# Shaping a nanobody against a Xanthomonas cupin

The target is a cupin type-2 domain-containing protein from Xanthomonas, possibly just one domain of it. The site combines a hydrophobic patch, loops with exposed backbone, and a charged surface where arginines sit among acidic side chains.

Target sequence: MPDATDTLDASTSVAAIAALDAPPRTQESSYPPLFAAQMGGRQKRALGEVFGLRNFGVNLTTLAPGARSALRHGHSQQDEFVYIVSGAPSLITNAGEQLLQPGMCVGFRAGDGDAHCLINRSQTVVTYLEVGDRSAGDCVTYPDDDLMLVPVADGQRAYRHKDGTPY

The binder is a 121-residue nanobody, numbered sequentially rather than by an antibody scheme.

Starting sequence: EVQLVESGGGLVQPGGSLRLSCAASGFTFSDYVMSWVRQAPGKGLEWIGRILGSGITFYNPSLKSLVTISRDNSKNTLYLQMNSLRAEDTATYYCATLLYDDDLGQRKDYWGQGTTVTVSS

Computed backbone of the complex, before any changes:
């Protein structure tokens, strides 16, 4: 298929939108079923896709009370950045748990091994902006779960048990 | 299986109009941005525009007066209306989408096979 990204005359002069006008995704989690069941109450608006961004993803994400952003995880090749828009999520890292407030931000450099996630332990909705790059060859580790995400053929990634066997 | 199938291409005279359709299946159509892209013979790809599930559109400024993108989410169909066609609008027209899997953190590009529009007297 033609590669549209290298030759497109992008119309970035088109007006900006309110982020809430980007419809939330309805697609369910692609984690293996046991883990997918833990992902209720998370809703993502794929803001980067609105503008056709290709080098990183940008989501506006909401977490209902009790919801989590992801399984606690770390990336080998992809940087992550999070900015808290509203609510008070708990950040879980290798060092423990830290309660966050609106206006706080955090970055996770690829390869540092600091596995992380957000959990909404409060009684109100949490909203945050998340940015993640799309560097190739990325592996994802999940210290608390029998799960890893590894590169496979054709630039895709697949979930595996920690012993490397398929799910 | 994700499929995008364009139709409606053909021969049209200069100054004419044509409506292209793209039938989509295998994904939640209303969740995703859809795009039209064209490739004239011997040229690179040229982005025409994109449309959000909500109906908000973004256009290539050089083509804005000539095209209208719309979608019918109930029919999983994307449309491109082209008016006042010129010889330089001769191209293969593709519909496309980028599906992003939130948990895999991966994008997958899907393109139709294209439909050819020829503008000739």
């Amino acid at each position: 298929m033609p590669d549209a990204t290298d030759t497109l005359d992008a119309s970035t002069s088109v007006a900006a939108i309110a982020a809430l006008d980007a419809p939330p995704r309805t697609q369910e989690s692609s984690y293996p079923p046991l883990f997918a069941a833990q992902m209720g109450g998370r809703q993502k608006r794929a803001l980067g896709e609105v503008f056709g961004l290709r080098n990183f993803g940008v989501n506006l994400t909401t977490l209902a009370p009790g919801a989590r952003s992801a399984l606690r995880h770390g990336h080998s090749q992809q940087d992550e950045f999070v900015y808290i828009v509203s609510g008070a999520p708990s950040l879980i890292t290798n060092a423990g748990e830290q309660l966050l407030q609106p206006g706080m931000c955090v970055g996770f450099r690829a390869g540092d091994g600091d596995a992380h996630c957000l959990i909404n332990r409060s009684q109100t909705v949490v909203t945050y902006l998340e940015v993640g790059d799309r560097s190739a060859g990325d592996c994802v580790t999940y210290p608390d779960d029998d799960l890893m995400l590894v590169p496979v053929a054709d630039g895709q990634r697949a979930y595996r048990h920690k012993d490397g066997t398929p799910y | 299986e994700v499929q995008l199938v364009e139709s409606g291409g053909g021969l049209v005279q200069p100054g004419g109009s044509l409506r292209l359709s793209c039938a989509a299946s295998g994904f939640t159509f209303s969740d995703y941005v859809m795009s039209w892209v064209r490739q004239a013979p011997g040229k690179g790809l040229e982005w025409i525009g994109r449309i959000l599930g909500s109906g908000i559109t973004f256009y290539n400024p050089s083509l804005k007066s000539l095209v209208t993108i719309s979608r019918d989410n109930s029919k999983n169909t994307l449309y491109l209306q082209m008016n006042s066609l010129r010889a330089e609008d001769t191209a293969t027209y593709y519909c496309a989408t980028l599906l992003y899997d939130d948990d895999l953190g991966q994008r997958k590009d899907y393109w139709g096979q294209g439909t050819t529009v020829t503008v000739s007297s």

The structures and outcomes here all come from computation, not from an assay. Each candidate is built from, and compared with, the best design so far, called the reference. Changes are always in the binder.

## CDR3 and the charged surface

Is the variant with L98→R and D103→E a stronger or weaker binder than the starting design?

Result: Stronger, by prediction. In CDR3, L98 only grazes the target, whereas R98 forms a salt bridge with target D9 and a hydrogen bond to the T5 backbone. E103 keeps the aspartate's links to target S29, S30 and R42, but gives up Y31 and Y159. The new charge pair may help, though neither change is tested alone. Both enter the reference.

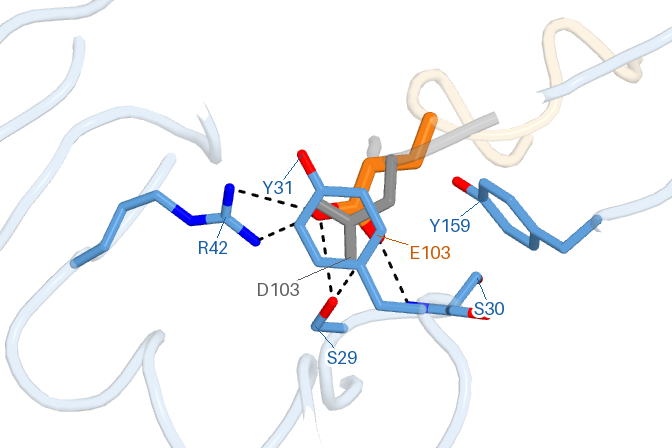
D103→E beside target S29, S30, Y31, R42 and Y159, with the old side chain gray, the new one orange and target residues blue. Each close-up shows one of several predicted models, with close polar atoms joined by dashes; the text follows the consensus of the predictions, so the two can differ.

What consequence do G105→R and R107→I have for binding?

Result: Predicted binding becomes stronger. Glycine offers no side chain, but R105 reaches a polar cluster on the target. It forms a salt bridge with E80, hydrogen bonds to H75, Q78 and the D79 backbone, and rests against G132. I107 gives up a salt bridge with target E49 but lies along R54 and R134 without bringing a positive charge near them. Either change could contribute, and both are carried forward.

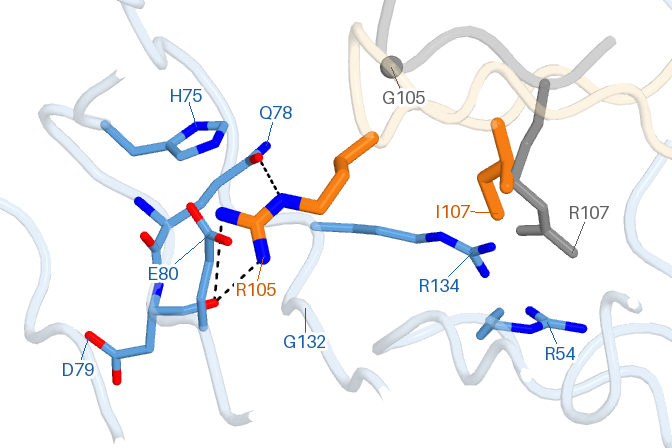
G105→R and R107→I with target R54, H75, Q78, E80 and R134.

How does R105→K affect the thermodynamic favourability of binding?

Result: It drops sharply in the model. Lysine keeps the charge but loses the salt bridge to target E80 and the hydrogen bonds around it, settling against Q78 and R157. Charge alone seems insufficient here. The cluster probably needs arginine's reach and its flat guanidinium group, which donates hydrogen bonds in several directions.

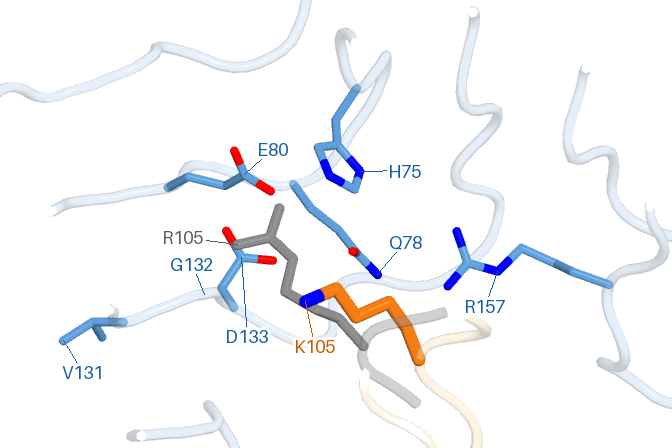
R105→K among target H75, Q78, E80, G132 and R157.

## CDR2 and the hydrophobic patch

Would G53→F with F58→Y be a step backward?

Result: Yes, predicted binding worsens greatly. F53 gains packing against target P23. However, F58 sits against target V14, I17, V50 and F51, and Y58 retains only V14. A hydroxyl may be unwelcome in that greasy patch, or replacing a flexible glycine may strain CDR2. This pair cannot separate the explanations.

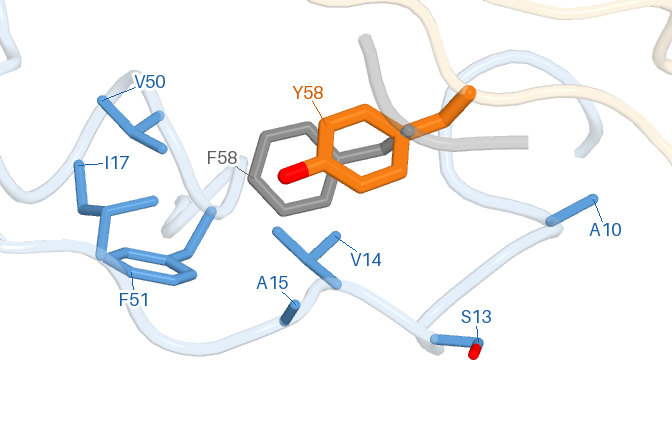
F58→Y near target V14, I17, V50 and F51.

## CDR1, CDR3 and the target loop around R25

Should I prioritize Y32→N with E103→Y when choosing binders to make?

Result: No, expected binding falls steeply. In the reference, Y32 of CDR1 hydrogen bonds to target Q27, while E103 bonds to target S29 and Y31 and pairs with R42. The candidate cannot be placed reliably on the target, so its contacts are unknown. Shortening residue 32 and removing the charge at 103 are both plausible causes.

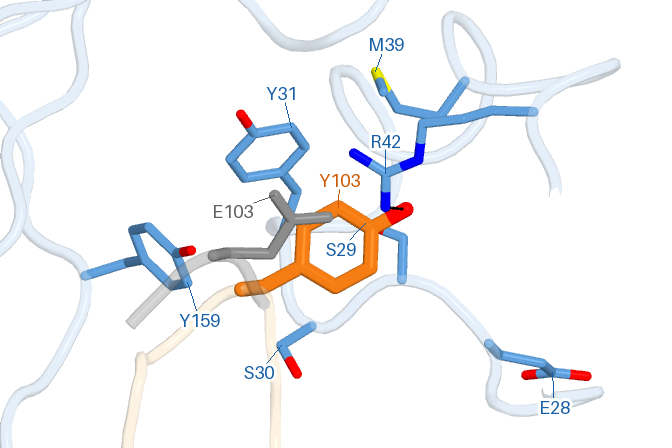
E103→Y with target S29, S30, Y31 and R42.

Is binding lost with D31→S?

Result: Yes, computed binding declines a great deal. D31 of CDR1 lies against target R25 and T26, hydrogen bonding to T26 and to the backbone of T26 and Q27. Serine keeps the T26 side-chain bond and finds the P24 backbone, but loses the rest. A small hydroxyl apparently cannot hold this loop as a carboxylate does.

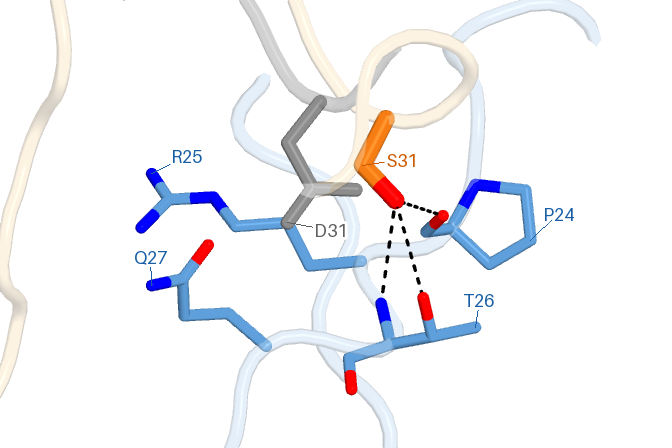
D31→S beside target P24, R25, T26 and Q27.

Is the variant with D31→E and Y59→N stronger or weaker than the reference?

Result: Weaker, as modelled. E31 gains a salt bridge with target R25 but loses the bond to the Q27 backbone. In CDR2, N59 gives up the tyrosine's faint touch on target S13. The longer acid may fit the loop less well, although the change at 59 could share the blame.

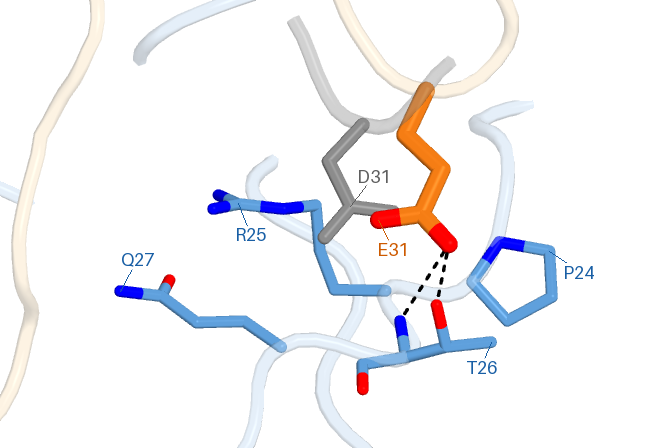
D31→E beside target P24, R25, T26 and Q27.

## CDR3 across the charged surface

What does R98→E do to binding?

Result: Predicted binding becomes weaker. In the reference, R98 hydrogen bonds to the backbone of target G52, close to the like-charged R54. E98 forms a salt bridge with R54, as does binder D109. But the binder shifts, and its D102, E103 and Q106 lose links to target R25, Y31 and R157, respectively. Fixing a local charge mismatch seems to cost more along the rest of CDR3.

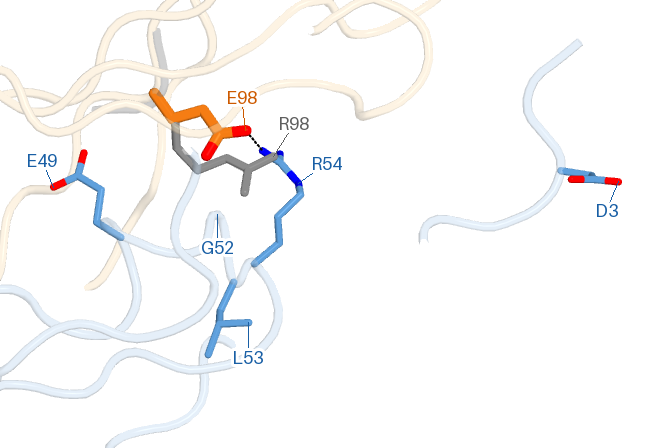
R98→E near target E49, G52, L53 and R54.

How is the favourability of binding affected by S54→F and Y100→V?

Result: It goes down in the prediction. F54 extends CDR2's packing from target P23 to A22 and V50. V100 still meets target R25 and E49, but loses the tyrosine's contact with A46 and its backbone hydrogen bond to R25. The short, branched valine may fill this space poorly, though a cost from the bulkier F54 cannot be excluded.

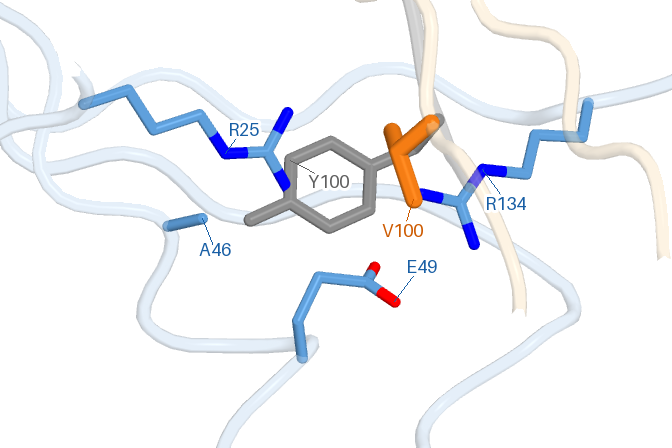
Y100→V with target R25, A46, E49 and R134.

Would D102→Y be a step backward for this binder?

Result: Yes, modelled binding is far worse. D102 forms a salt bridge with target R25, touches K44 and hydrogen bonds to N59. Tyrosine lies against R25, R42 and K44 and bonds to R42, but the salt bridge and the N59 bond disappear, and the binder moves. Such basic surroundings probably suit a compact acid better than a large neutral ring.

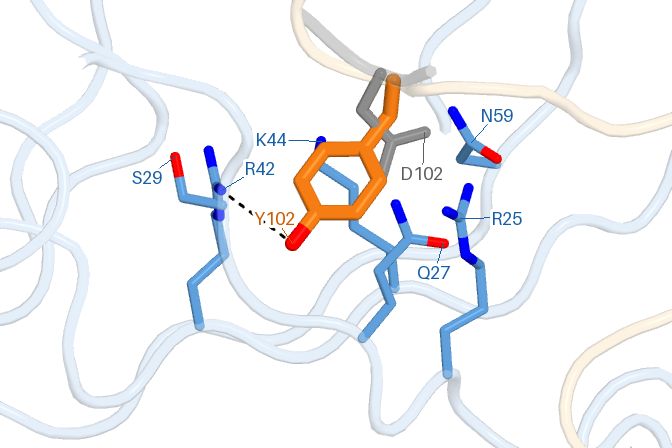
D102→Y among target R25, R42, K44 and N59.

Does R105→Q deserve priority among binders to make?

Result: No, expected binding falls. Glutamine can hydrogen bond, but it is shorter than arginine and uncharged. It only brushes target Q78, D133 and R157, leaving H75 and E80 behind. Polarity alone appears no substitute for arginine.

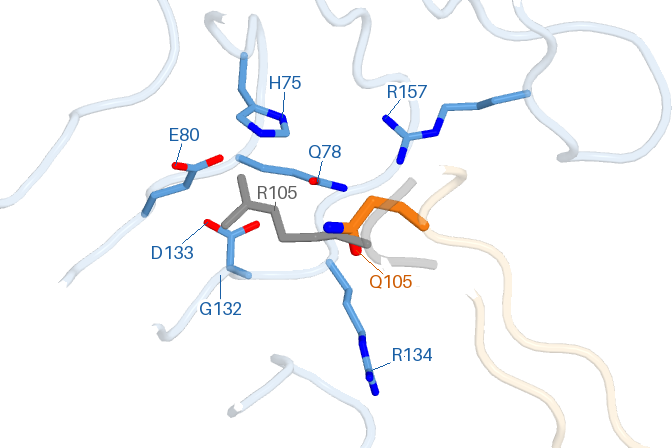
R105→Q with target H75, Q78, E80, D133 and R157.

## CDR2 around target V50

Is binding lost with R50→Y and F58→V?

Result: Yes, predicted binding declines sharply. Binder Y50 preserves the arginine's hydrogen bond to the backbone of target V50, but packs against V14 in place of F51. V58 keeps target V14 and loses I17, V50 and F51. Valine is hydrophobic but probably too small to span the patch, though both changes withdraw contact from F51 and either may matter.

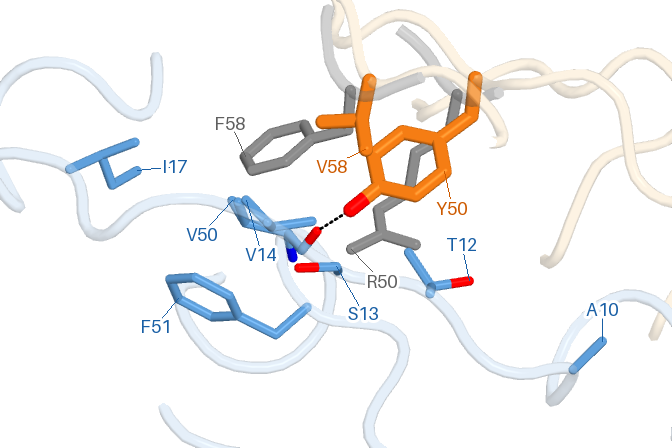
R50→Y and F58→V near target V14, I17, V50 and F51.

Is the L52→Q variant a stronger or weaker binder than the reference?

Result: Much weaker, by prediction. L52 rests on target V50, which glutamine hardly reaches. Binder F58 also loses its contact with that valine. This suggests that the leucine supports a shared hydrophobic cluster that a polar amide disrupts.

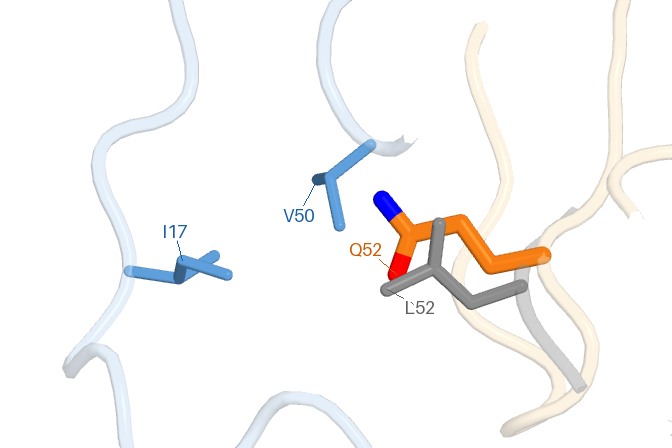
L52→Q beside target I17 and V50.

## CDR1 and the length of CDR3

What consequence do D31→N and L99→E have for binding?

Result: Computed binding weakens. N31 touches target P24 and T26 without the aspartate's hydrogen bonds, and binder Y32 switches its bond from target Q27 to T26. In CDR3, L99 has no stable target contact, and E99 only skims T26. The similar-sized amide may be a poor stand-in for the acid, but the added charge at 99 could also hurt.

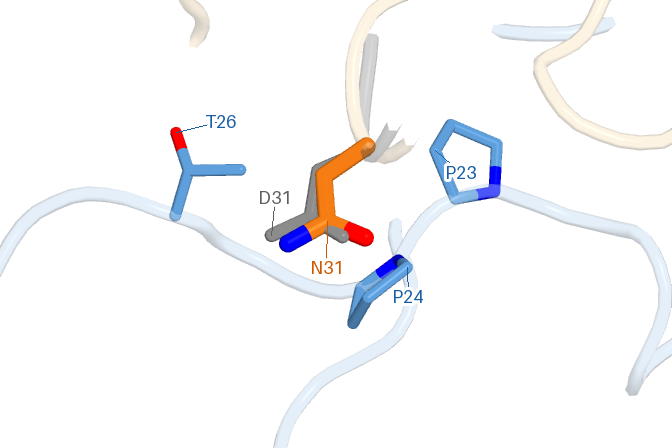
D31→N near target P23, P24 and T26, with the old binder laid onto the new pose.

How does K108→T affect the thermodynamic favourability of binding?

Result: It goes up in the model. K108 of CDR3 makes no lasting target contact and T108 only grazes target Q156, so direct contacts do not explain the gain. Elsewhere, binder R98 gains a salt bridge with target E49, a bond to the L53 backbone and packing against R54, while binder Y100, D101 and D102 lose some contacts. The effect may come from CDR3 settling differently. T108 joins the reference.

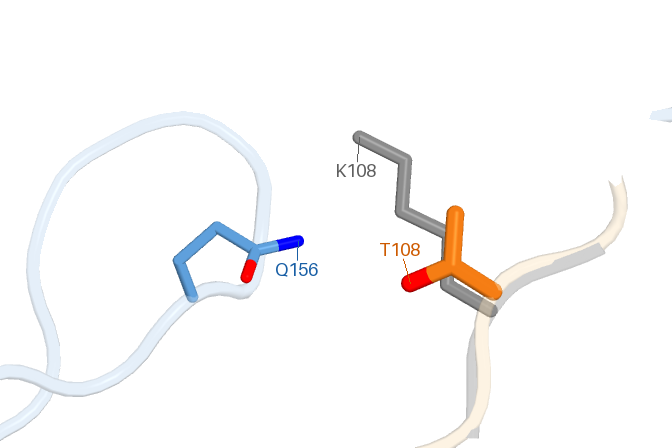
K108→T beside target Q156.

Would R105→N be a step backward?

Result: Yes, predicted binding worsens. Asparagine hydrogen bonds to the backbone of target G132 and D133, and its own backbone bonds to R134. The binder shifts, however, and the links to target H75, Q78 and E80 are gone. The new bonds apparently do not make up for that cluster.

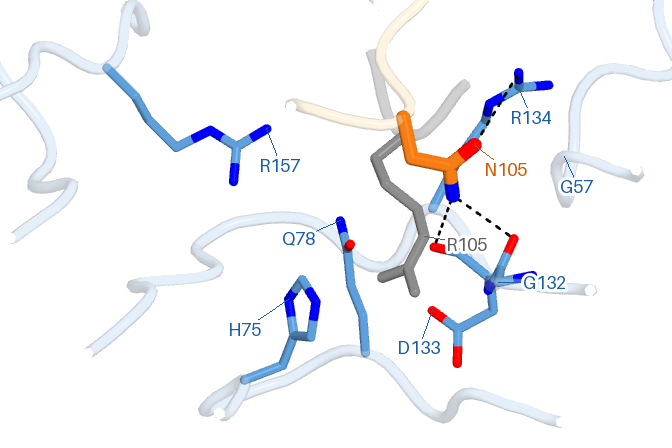
R105→N among target H75, Q78, G132, D133 and R134.

Should I prioritize D31→R with R105→K?

Result: No, expected binding falls a long way. No dependable bound arrangement emerges, so there are no new contacts to read. R31 puts a positive charge where aspartate lay against target R25, and K105 removes the arginine that engages H75, Q78 and E80. Lysine was already very costly alone in an earlier reference, so the share due to R31 is unknown.

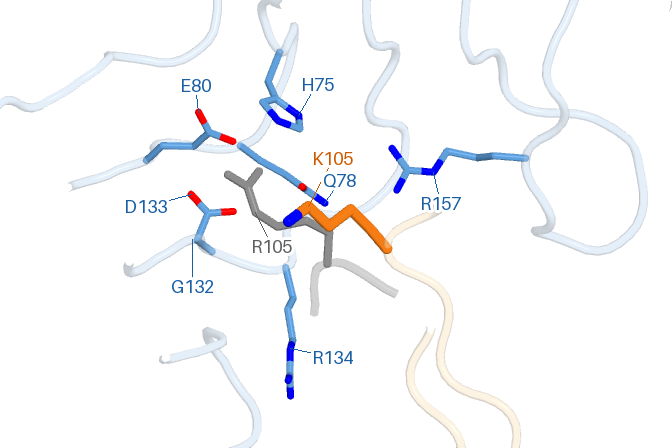
R105→K with target H75, Q78, E80 and G132.

## What this target wants from a binder

The best design carries L98→R, D103→E, G105→R, R107→I and K108→T, all in CDR3. It is predicted to bind far better than the start, with a confidently modelled interface.

Final sequence: EVQLVESGGGLVQPGGSLRLSCAASGFTFSDYVMSWVRQAPGKGLEWIGRILGSGITFYNPSLKSLVTISRDNSKNTLYLQMNSLRAEDTATYYCATRLYDDELRQITDYWGQGTTVTVSS

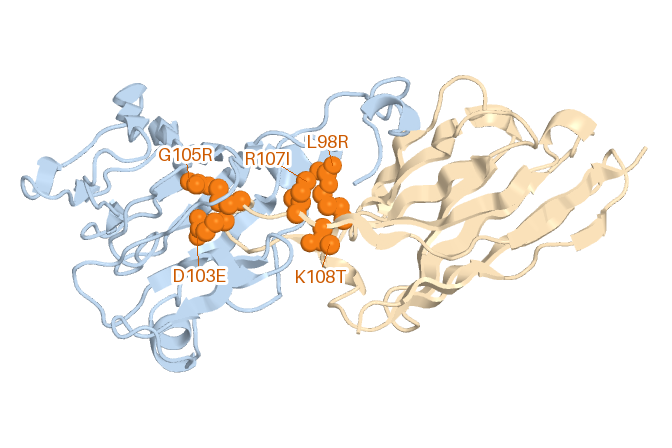
The whole final complex, with the target pale blue, the binder pale orange and side chains that differ from the start as orange spheres.

In CDR3, the predictions most clearly favor arginine at 105, facing target H75, Q78 and E80. Lysine, glutamine and asparagine each fall short. They also favor aspartate over tyrosine at 102, which sits with E103 against target R42 and K44, and arginine over glutamate at 98, despite nearby positive charge. T108 is preferred to lysine, probably indirectly. Binder Y100, E103 and I107 all make contacts, but the evidence for them comes only from paired changes.

In CDR1, the predictions favor aspartate at 31 to hold the target backbone at T26 and Q27. In CDR2, they favor hydrophobic cover for target V14, I17, V50 and F51, from leucine at 52 and, less certainly, phenylalanine at 58.

They argue against polar or undersized side chains on that patch, against giving up the acids at 31 and 102, and against choosing a residue by charge alone. On this surface, a new salt bridge can come with weaker predicted binding when neighbouring contacts are lost.